Student: The target is a bacterial DUF3806 domain-containing protein: MKTHVEFRSDKFPPYEGEEEEINPDLLGKRLAEYLEQKLNAEGIETGEMNPEDWGWVLPIKNDSFSLWIGCGHYQEYSDGYLCFVIPSKPVIRRFFKKIDTTQKVSRITDALDNIFTSDPDIRNVRWWDESEVNL

The starting binder is a nanobody: DVQLQESGGGSVQAGGSLTLSCTASGLILFFDLLGWYRQAPGKERELIATIIVGPLLFYKDSVQGRFIITRDNTGDNTKSTVTLQMNRLKPEDTAVYYCNTWDVDEFEYTWGQGTRVTVSS

Modelled complex:
Amino acid sequence: MKTHVEFRSDKFPPYEGEEEEINPDLLGKRLAEYLEQKLNAEGIETGEMNPEDWGWVLPIKNDSFSLWIGCGHYQEYSDGYLCFVIPSKPVIRRFFKKIDTTQKVSRITDALDNIFTSDPDIRNVRWWDESEVNL
Amino acid sequence: DVQLQESGGGSVQAGGSLTLSCTASGLILFFDLLGWYRQAPGKERELIATIIVGPLLFYKDSVQGRFIITRDNTGDNTKSTVTLQMNRLKPEDTAVYYCNTWDVDEFEYTWGQGTRVTVSS
């Protein structure tokens, strides 16, 4: 299941002082705000975005299991970004039950793909599967 | 529950090298974030490197170019090893180094007990 996507864009520069608020090397606040706006405009309800040491979390409303998007700066390029959808597994376990995640996760990954490929300021969109990210 | 065990700390002269190792036991998800933090005396704990997979990694500016983080998942996803190669060590690198993982399913951090690194001038 392809749940990680990288791309390049000049439209998500850091805010003044962002480097001092949270982890200065892991930026991504503008990207998280952009995704929040775009997803809600498509009818995908998000929760309140929050910072983590590695980037930003954008929760997605889901009654069945915890569903969210992580995003941040992809350090290899000055204009590189990474987003990923969690859960990344097609089956998860909660309270001794197996829960299929594929339909809910694919709805989010399809929405992200549409958002990124429809934006002319976003370049080099590439999705990764589990076999491509294991080293 | 995931348990983290650090090793490889010790004393070294400035300019020297050390390799820290962290073995994670328990269920580690493929996309769980693994990282190294450090805490110098009298300072807050700071993130210095994190890794998801291969080229998807981050370094704090003060260690970039000197420290190398790598991850190896052996066999299945019940055991992972994260290594921090520290080169050209400086006295300001003196700290307790903590391995951590961020459990994306439980939305929480798990910490090791730490390993001490002392760099003498």

How does it sit on the target?

Tutor: The model finds no reliable placement for it. All structures and binding effects here, however plausible, are computed rather than measured. Numbering runs sequentially along each chain, not by an antibody scheme. Each variant is built on the best design so far, the template.

Student: What does L57F in CDR2 do?

Tutor: Predicted binding is about the same. Neither leucine nor the larger phenylalanine gives a dependable pose, so there are no contacts to compare. The start remains the template.

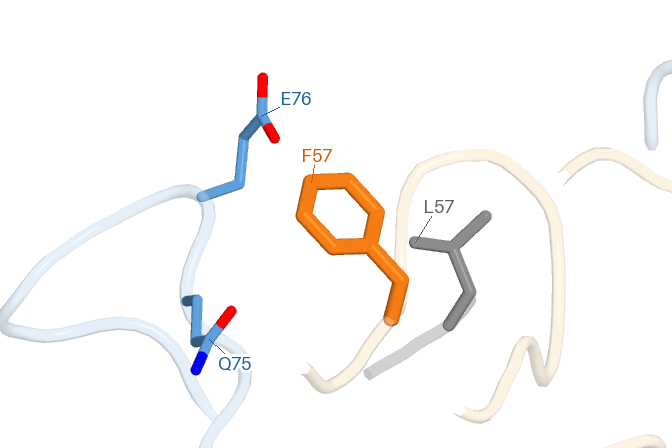
L57F near target Gln75 and Glu76, with the old side chain gray, the new one orange and target residues blue. Throughout, dashed lines are the polar contacts of just the one model drawn; only those that persist from model to model count as bonds in the text.

Student: And I33L's reverse, L33I, in CDR1, with D105E/F107Y in CDR3?

Tutor: This is a better predicted binder and becomes the template. A pose emerges: binder Ile33 lies against target Trp54, Tyr107 against target Trp68, and Glu105 hydrogen-bonds to target Ser88, including its backbone. Glutamate's extra reach may help, but no swap can be credited alone.

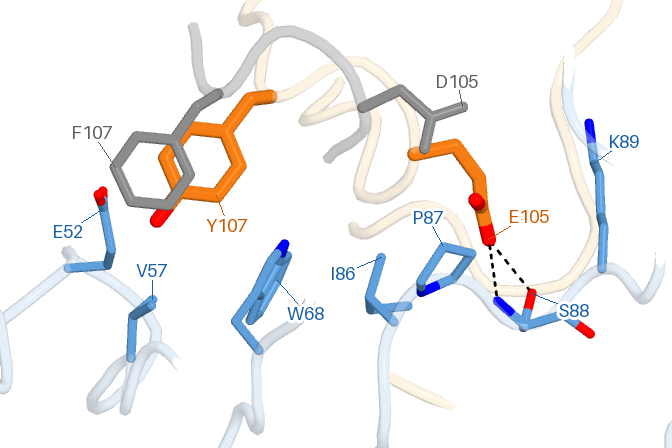
D105E/F107Y among target Glu52, Trp68, Ile86 and Ser88.

Student: What about F30N/G54A?

Tutor: It is computed to be roughly neutral, so the template stays. In CDR1, Phe30 contacts target Glu130, Val133 and Leu135, whereas Asn30 keeps Val133 and hydrogen-bonds to target Asn134. In CDR2, Ala54 presses on the Leu135 that glycine only grazes. Gains and losses may cancel.

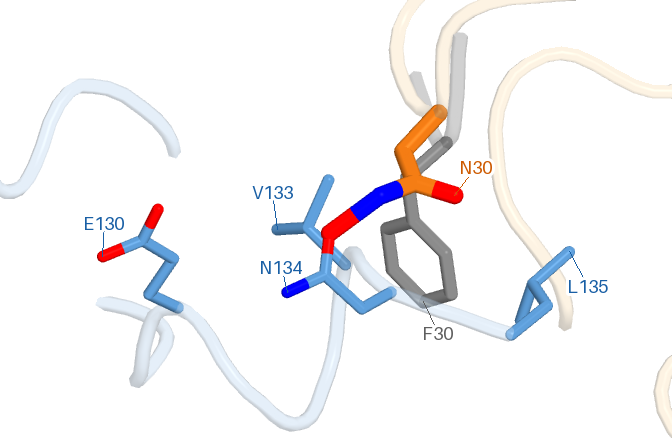
F30N beside target Glu130, Val133, Asn134 and Leu135.

Student: How does V104T in CDR3 fare?

Tutor: Predicted binding hardly changes, and valine stays. Binder Val104 rests on target Ile86. Threonine, similar in shape, keeps that contact and adds target Trp68, while some packing is lost elsewhere.

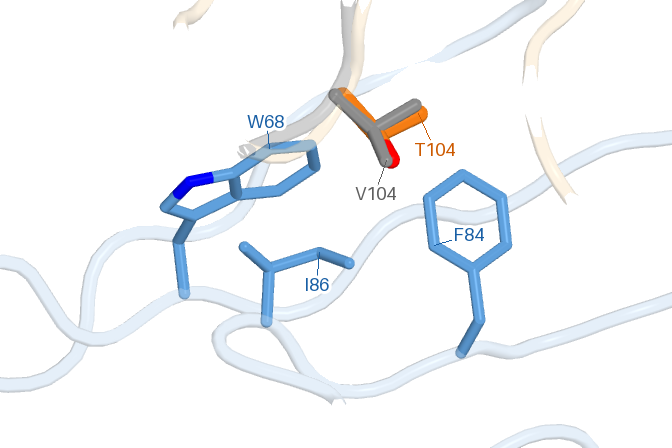
V104T with target Trp68, Phe84 and Ile86.

Student: And F58N/V104T/E105F?

Tutor: By the model, it is far less likely to bind, and its placement becomes uncertain. The template's Phe58 lies against target Asp25, Leu26 and Gln75, and asparagine offers less surface. Phenylalanine at 105 has no side-chain group to hydrogen-bond with target Ser88. Since V104T alone is tolerated, suspicion falls on these two.

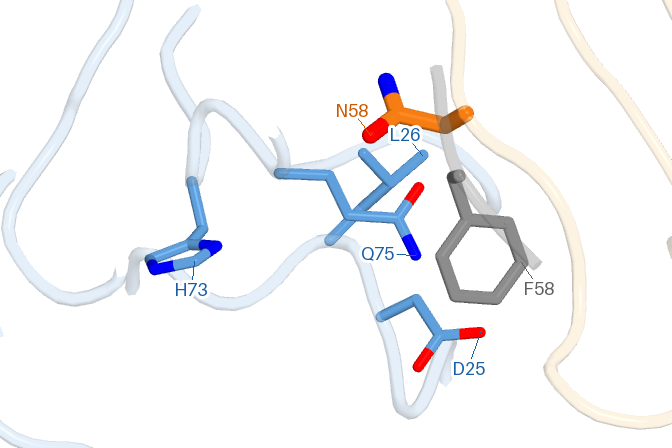
F58N near target Asp25, Leu26, His73 and Gln75.

Student: What happens with I33N/L57I/Y109H?

Tutor: This is a much poorer predicted binder, with no settled pose. The swaps disturb binder Ile33, which meets target Trp54, and Tyr109, which hydrogen-bonds to target Glu52. Binder Leu57 only brushes target Gln75 and Glu76, so it seems the least likely cause.

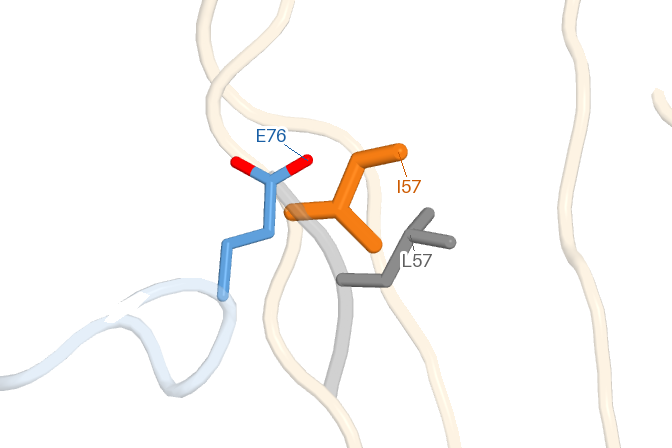
L57I near target Glu76.

Student: What of V104I/E106G?

Tutor: The pair is computed to be unfavorable, and the pose is unreliable. Glycine cannot form binder Glu106's salt bridge with target Arg94 and may loosen CDR3, while isoleucine adds bulk beside target Ile86. Either could matter.

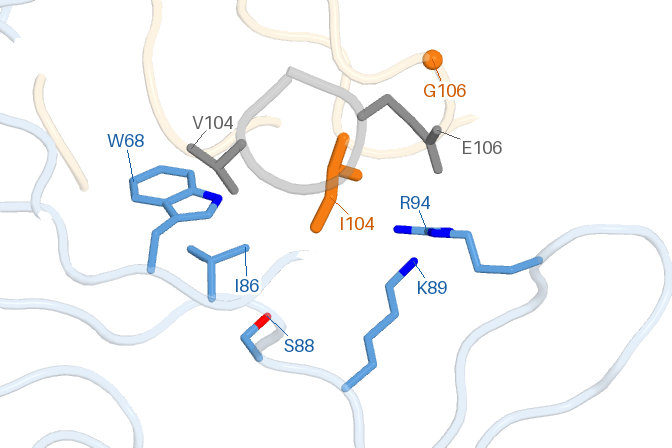
V104I/E106G laid onto the template's pose, with target Trp68, Ile86 and Arg94.

Student: And I52M/V104E?

Tutor: It is predicted to bind more weakly, again without a clear placement. Flexible methionine replaces binder Ile52 against target Tyr74, and glutamate brings a charge beside target Ile86. Burying that charge is plausibly costly, though the swaps are not separated.

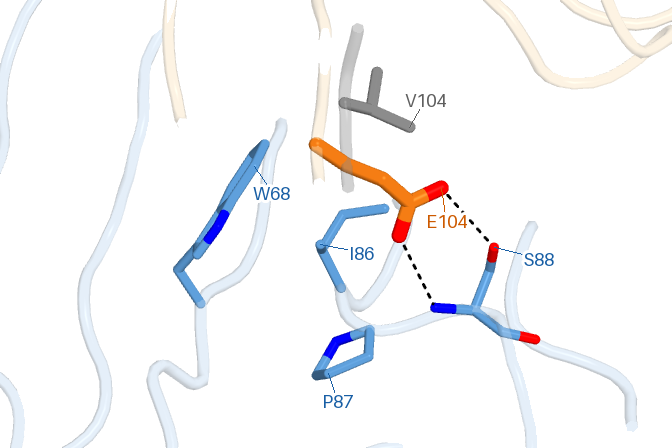
V104E with target Trp68, Ile86, Pro87 and Ser88.

Student: How about L29E/F58N/V104W?

Tutor: This variant is a poorer predicted binder, so the template stands. Binder Leu29 only skims target Lys89, but Phe58 and Val104 both make packing contacts. Removing the ring at 58 or crowding target Ile86 with tryptophan might hurt; without a trustworthy pose, the contacts cannot decide.

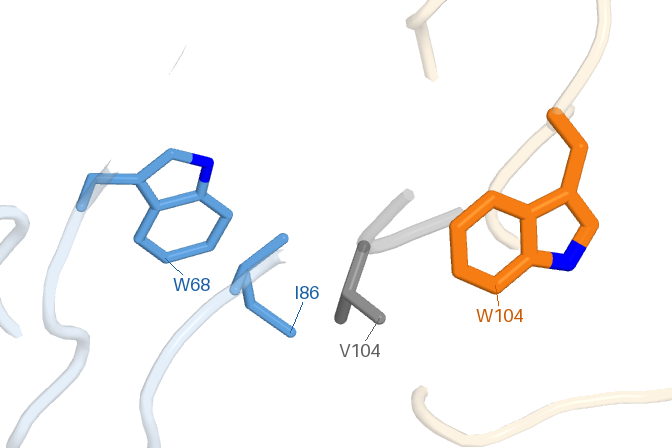
V104W laid onto the template's pose, beside target Trp68 and Ile86.

Student: What does F30N/L57A give?

Tutor: It is predicted to bind more tightly and becomes the template. Binder Asn30 gives up target Leu135 but stays against Glu130 and Val133, adding a hydrogen bond to the Glu130 backbone. Where leucine made glancing contact, binder Ala57 forms a backbone-to-backbone hydrogen bond with target Gln75. Binder Phe31 also gains target Ser88 and Val133.

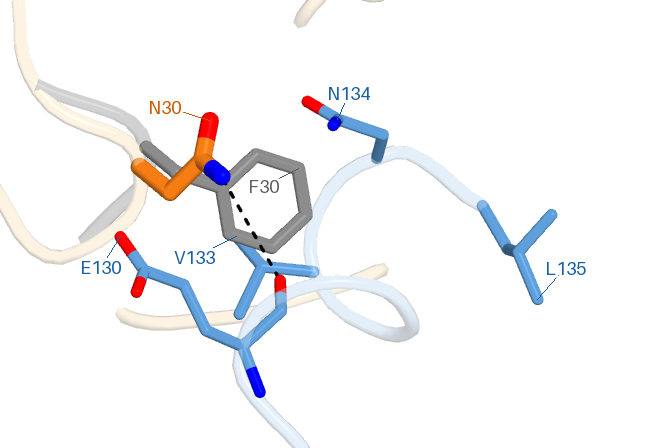
F30N with target Glu130, Val133, Asn134 and Leu135.

Student: And N30Q/F31Y?

Tutor: The model makes it less likely to bind. Binder Gln30 loses the bond to target Glu130 and bonds to Asn134 instead. Binder Tyr31 leaves target His4, Glu130 and Val133 for Ile86 and Lys89, and Glu105 loses its bond to the target's Ser88 backbone. CDR1 seems to shift to a less suitable patch.

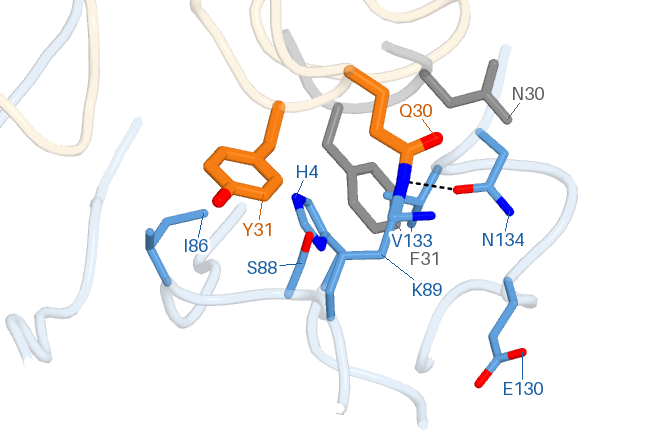
N30Q/F31Y among target His4, Ile86, Lys89, Glu130 and Asn134.

Student: What about L29S/L34M/E105Y?

Tutor: Weaker binding is predicted. Binder positions 29 and 34 have little or no target contact before or after. Glu105, however, lies along target Pro87 and Lys89 and bonds to Ser88, while Tyr105 holds no lasting contact here. That loss may contribute, as may changes within CDR1.

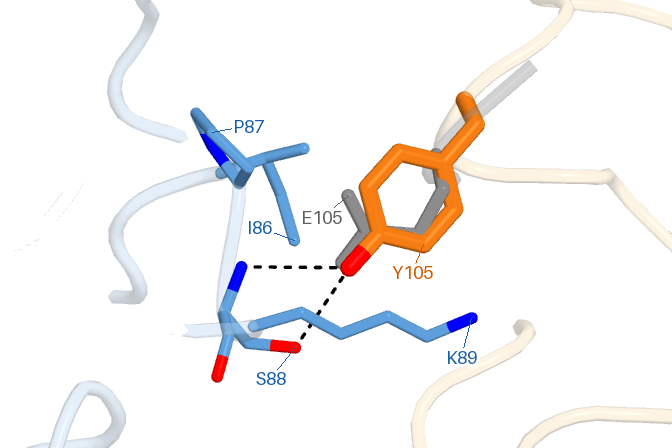
E105Y near target Ile86, Pro87, Ser88 and Lys89.

Student: How does I52A/P55A in CDR2 do?

Tutor: It is computed to be unfavorable. Binder Ile52 sits against target Leu82 and Pro55 against target Trp128, whereas the alanines scarcely reach the target. This nonpolar patch appears to need filling, and proline may also steady the loop.

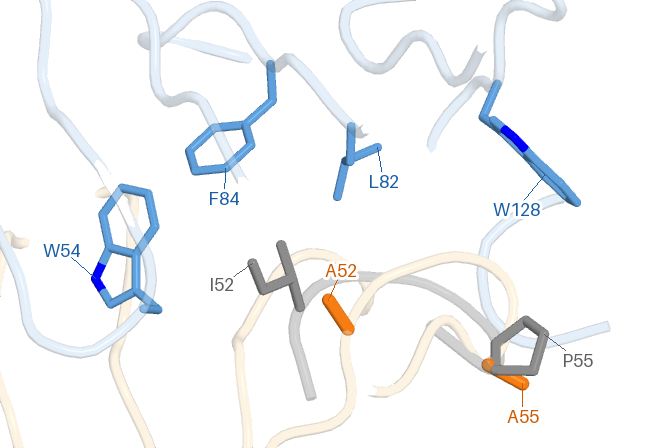
I52A/P55A with target Trp54, Leu82, Phe84 and Trp128.

Student: And restoring leucine with A57L?

Tutor: Predicted binding is essentially level, and Ala57 stays. The backbone bond to target Gln75 disappears, while packing elsewhere is reshuffled. That hints that Asn30 mattered more in F30N/L57A, although F30N/G54A was neutral.

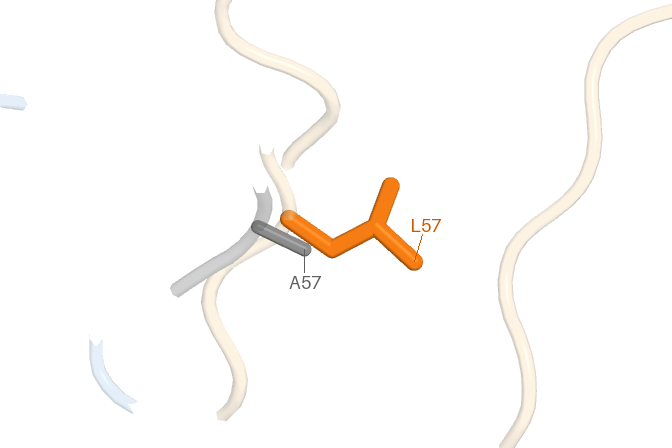
A57L, with no target residue close enough to be drawn.

Student: What does W102F in CDR3 do?

Tutor: It gives a far better predicted binder, the new template. Binder Trp102 contacts target Trp54 and Trp68; Phe102 keeps only Trp54. A close approach between binder Asp61 and target Asp25, both negative, also vanishes. The smaller ring may let the nanobody settle with less crowding and repulsion.

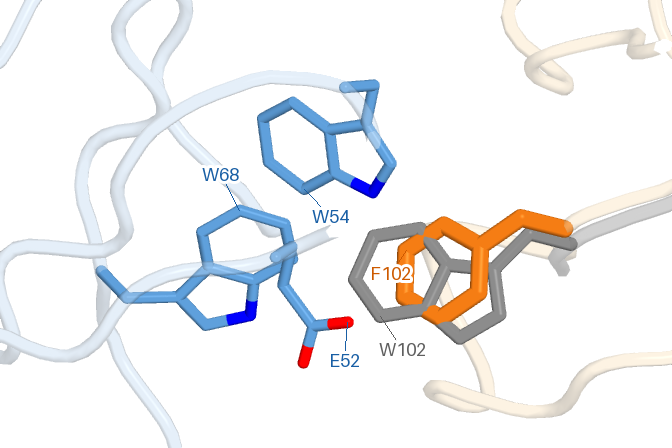
W102F beside target Glu52, Trp54 and Trp68.

Student: And V53T/E105Y?

Tutor: This one is predicted to bind more weakly. Binder Val53 touches target His4, Leu82, Trp128 and Val133, but the more polar threonine retains only His4. Binder Asn30 loses contacts, and the two aspartates approach again. Tyr105 keeps the bonds to target Ser88 this time, so losing them cannot explain both E105Y variants.

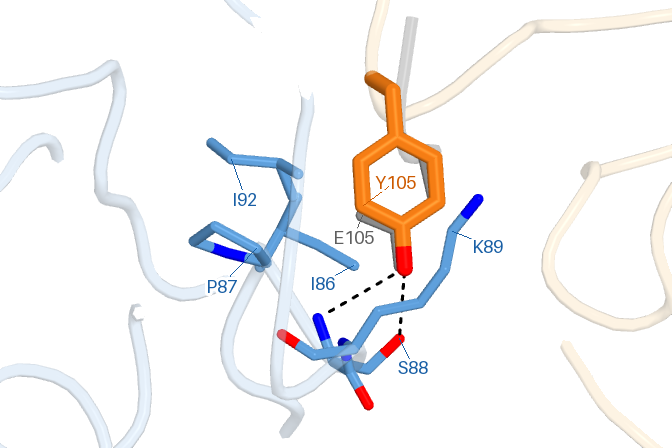
E105Y among target Ile86, Pro87, Ser88, Lys89 and Ile92.

Student: What comes of F31W/I52L?

Tutor: The pair is computed to be favorable and is carried forward. Binder Trp31 keeps target His4, Glu130 and Val133 but releases Ser88, while Leu52 adds target Gly72 to Leu82. Binder Ile33 and Val104 now reach target Phe84, and Phe58 reaches target His73. The gain may come from this broader fit.

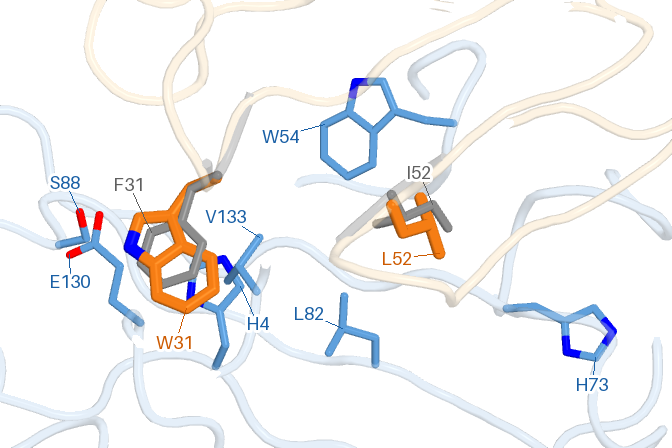
F31W/I52L with target His4, His73, Leu82, Glu130 and Val133.

Student: And I33N on its own?

Tutor: It is far less likely to bind, by the model, so isoleucine stays. Binder Ile33 nestles against target Trp54 and Phe84, whereas asparagine merely grazes Trp54, and binder Leu52, Phe58 and Glu105 lose packing too. A polar amide probably suits this aromatic patch badly, which could also explain I33N/L57I/Y109H.

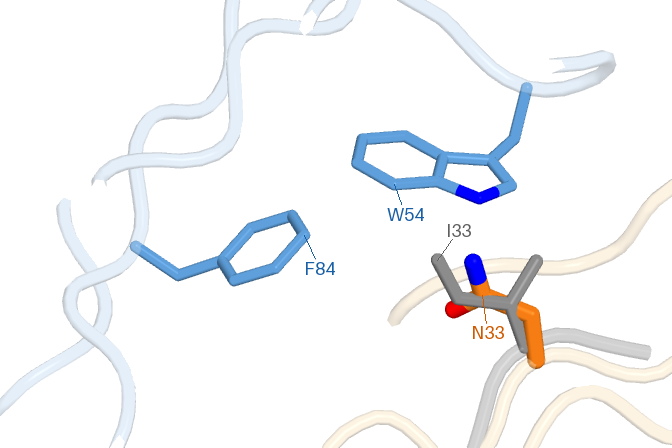
I33N beside target Trp54 and Phe84.

Student: Which design is best overall?

Tutor: The one carrying F30N/F31W/L33I/I52L/L57A/W102F/D105E/F107Y. It is a far better predicted binder than the start, with a confidently modelled interface.

Its sequence is: DVQLQESGGGSVQAGGSLTLSCTASGLILNWDILGWYRQAPGKERELIATILVGPLAFYKDSVQGRFIITRDNTGDNTKSTVTLQMNRLKPEDTAVYYCNTFDVEEYEYTWGQGTRVTVSS

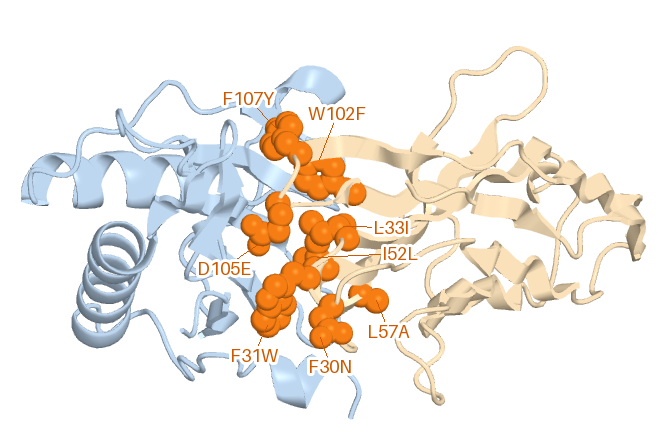
The final complex, with the target pale blue, the binder pale orange and side chains that differ from the start as orange spheres.

Student: So what does this target want from a binder?

Tutor: The predictions favor well-sized nonpolar side chains against target Trp54, Trp68, Phe84 and Ile86. Single swaps give the clearest evidence: isoleucine over asparagine at binder position 33, and phenylalanine over tryptophan at 102. A compact valine suits 104, with threonine tolerated.

The remaining preferences rest on combined swaps and modelled contacts. In CDR2, hydrophobic Leu52, Val53, Pro55 and Leu56 cover the patch around target Leu82 and Trp128, while Phe58 meets target His73 and Gln75. Position 57 is permissive. In CDR1, a short amide at 30 and a large aromatic at 31 engage target Glu130 and Val133.

Hydrogen bonds complete the interface: binder Glu105 to target Ser88, binder Tyr107 and Tyr109 to target Glu52, and framework Tyr37 to target Asp53.

Above all, the predictions argue against asparagine at 33. More tentatively, they disfavor charge or added bulk at 104, aromatics at 105, glycine at 106, and smaller or more polar replacements for the hydrophobic contacts of CDR2.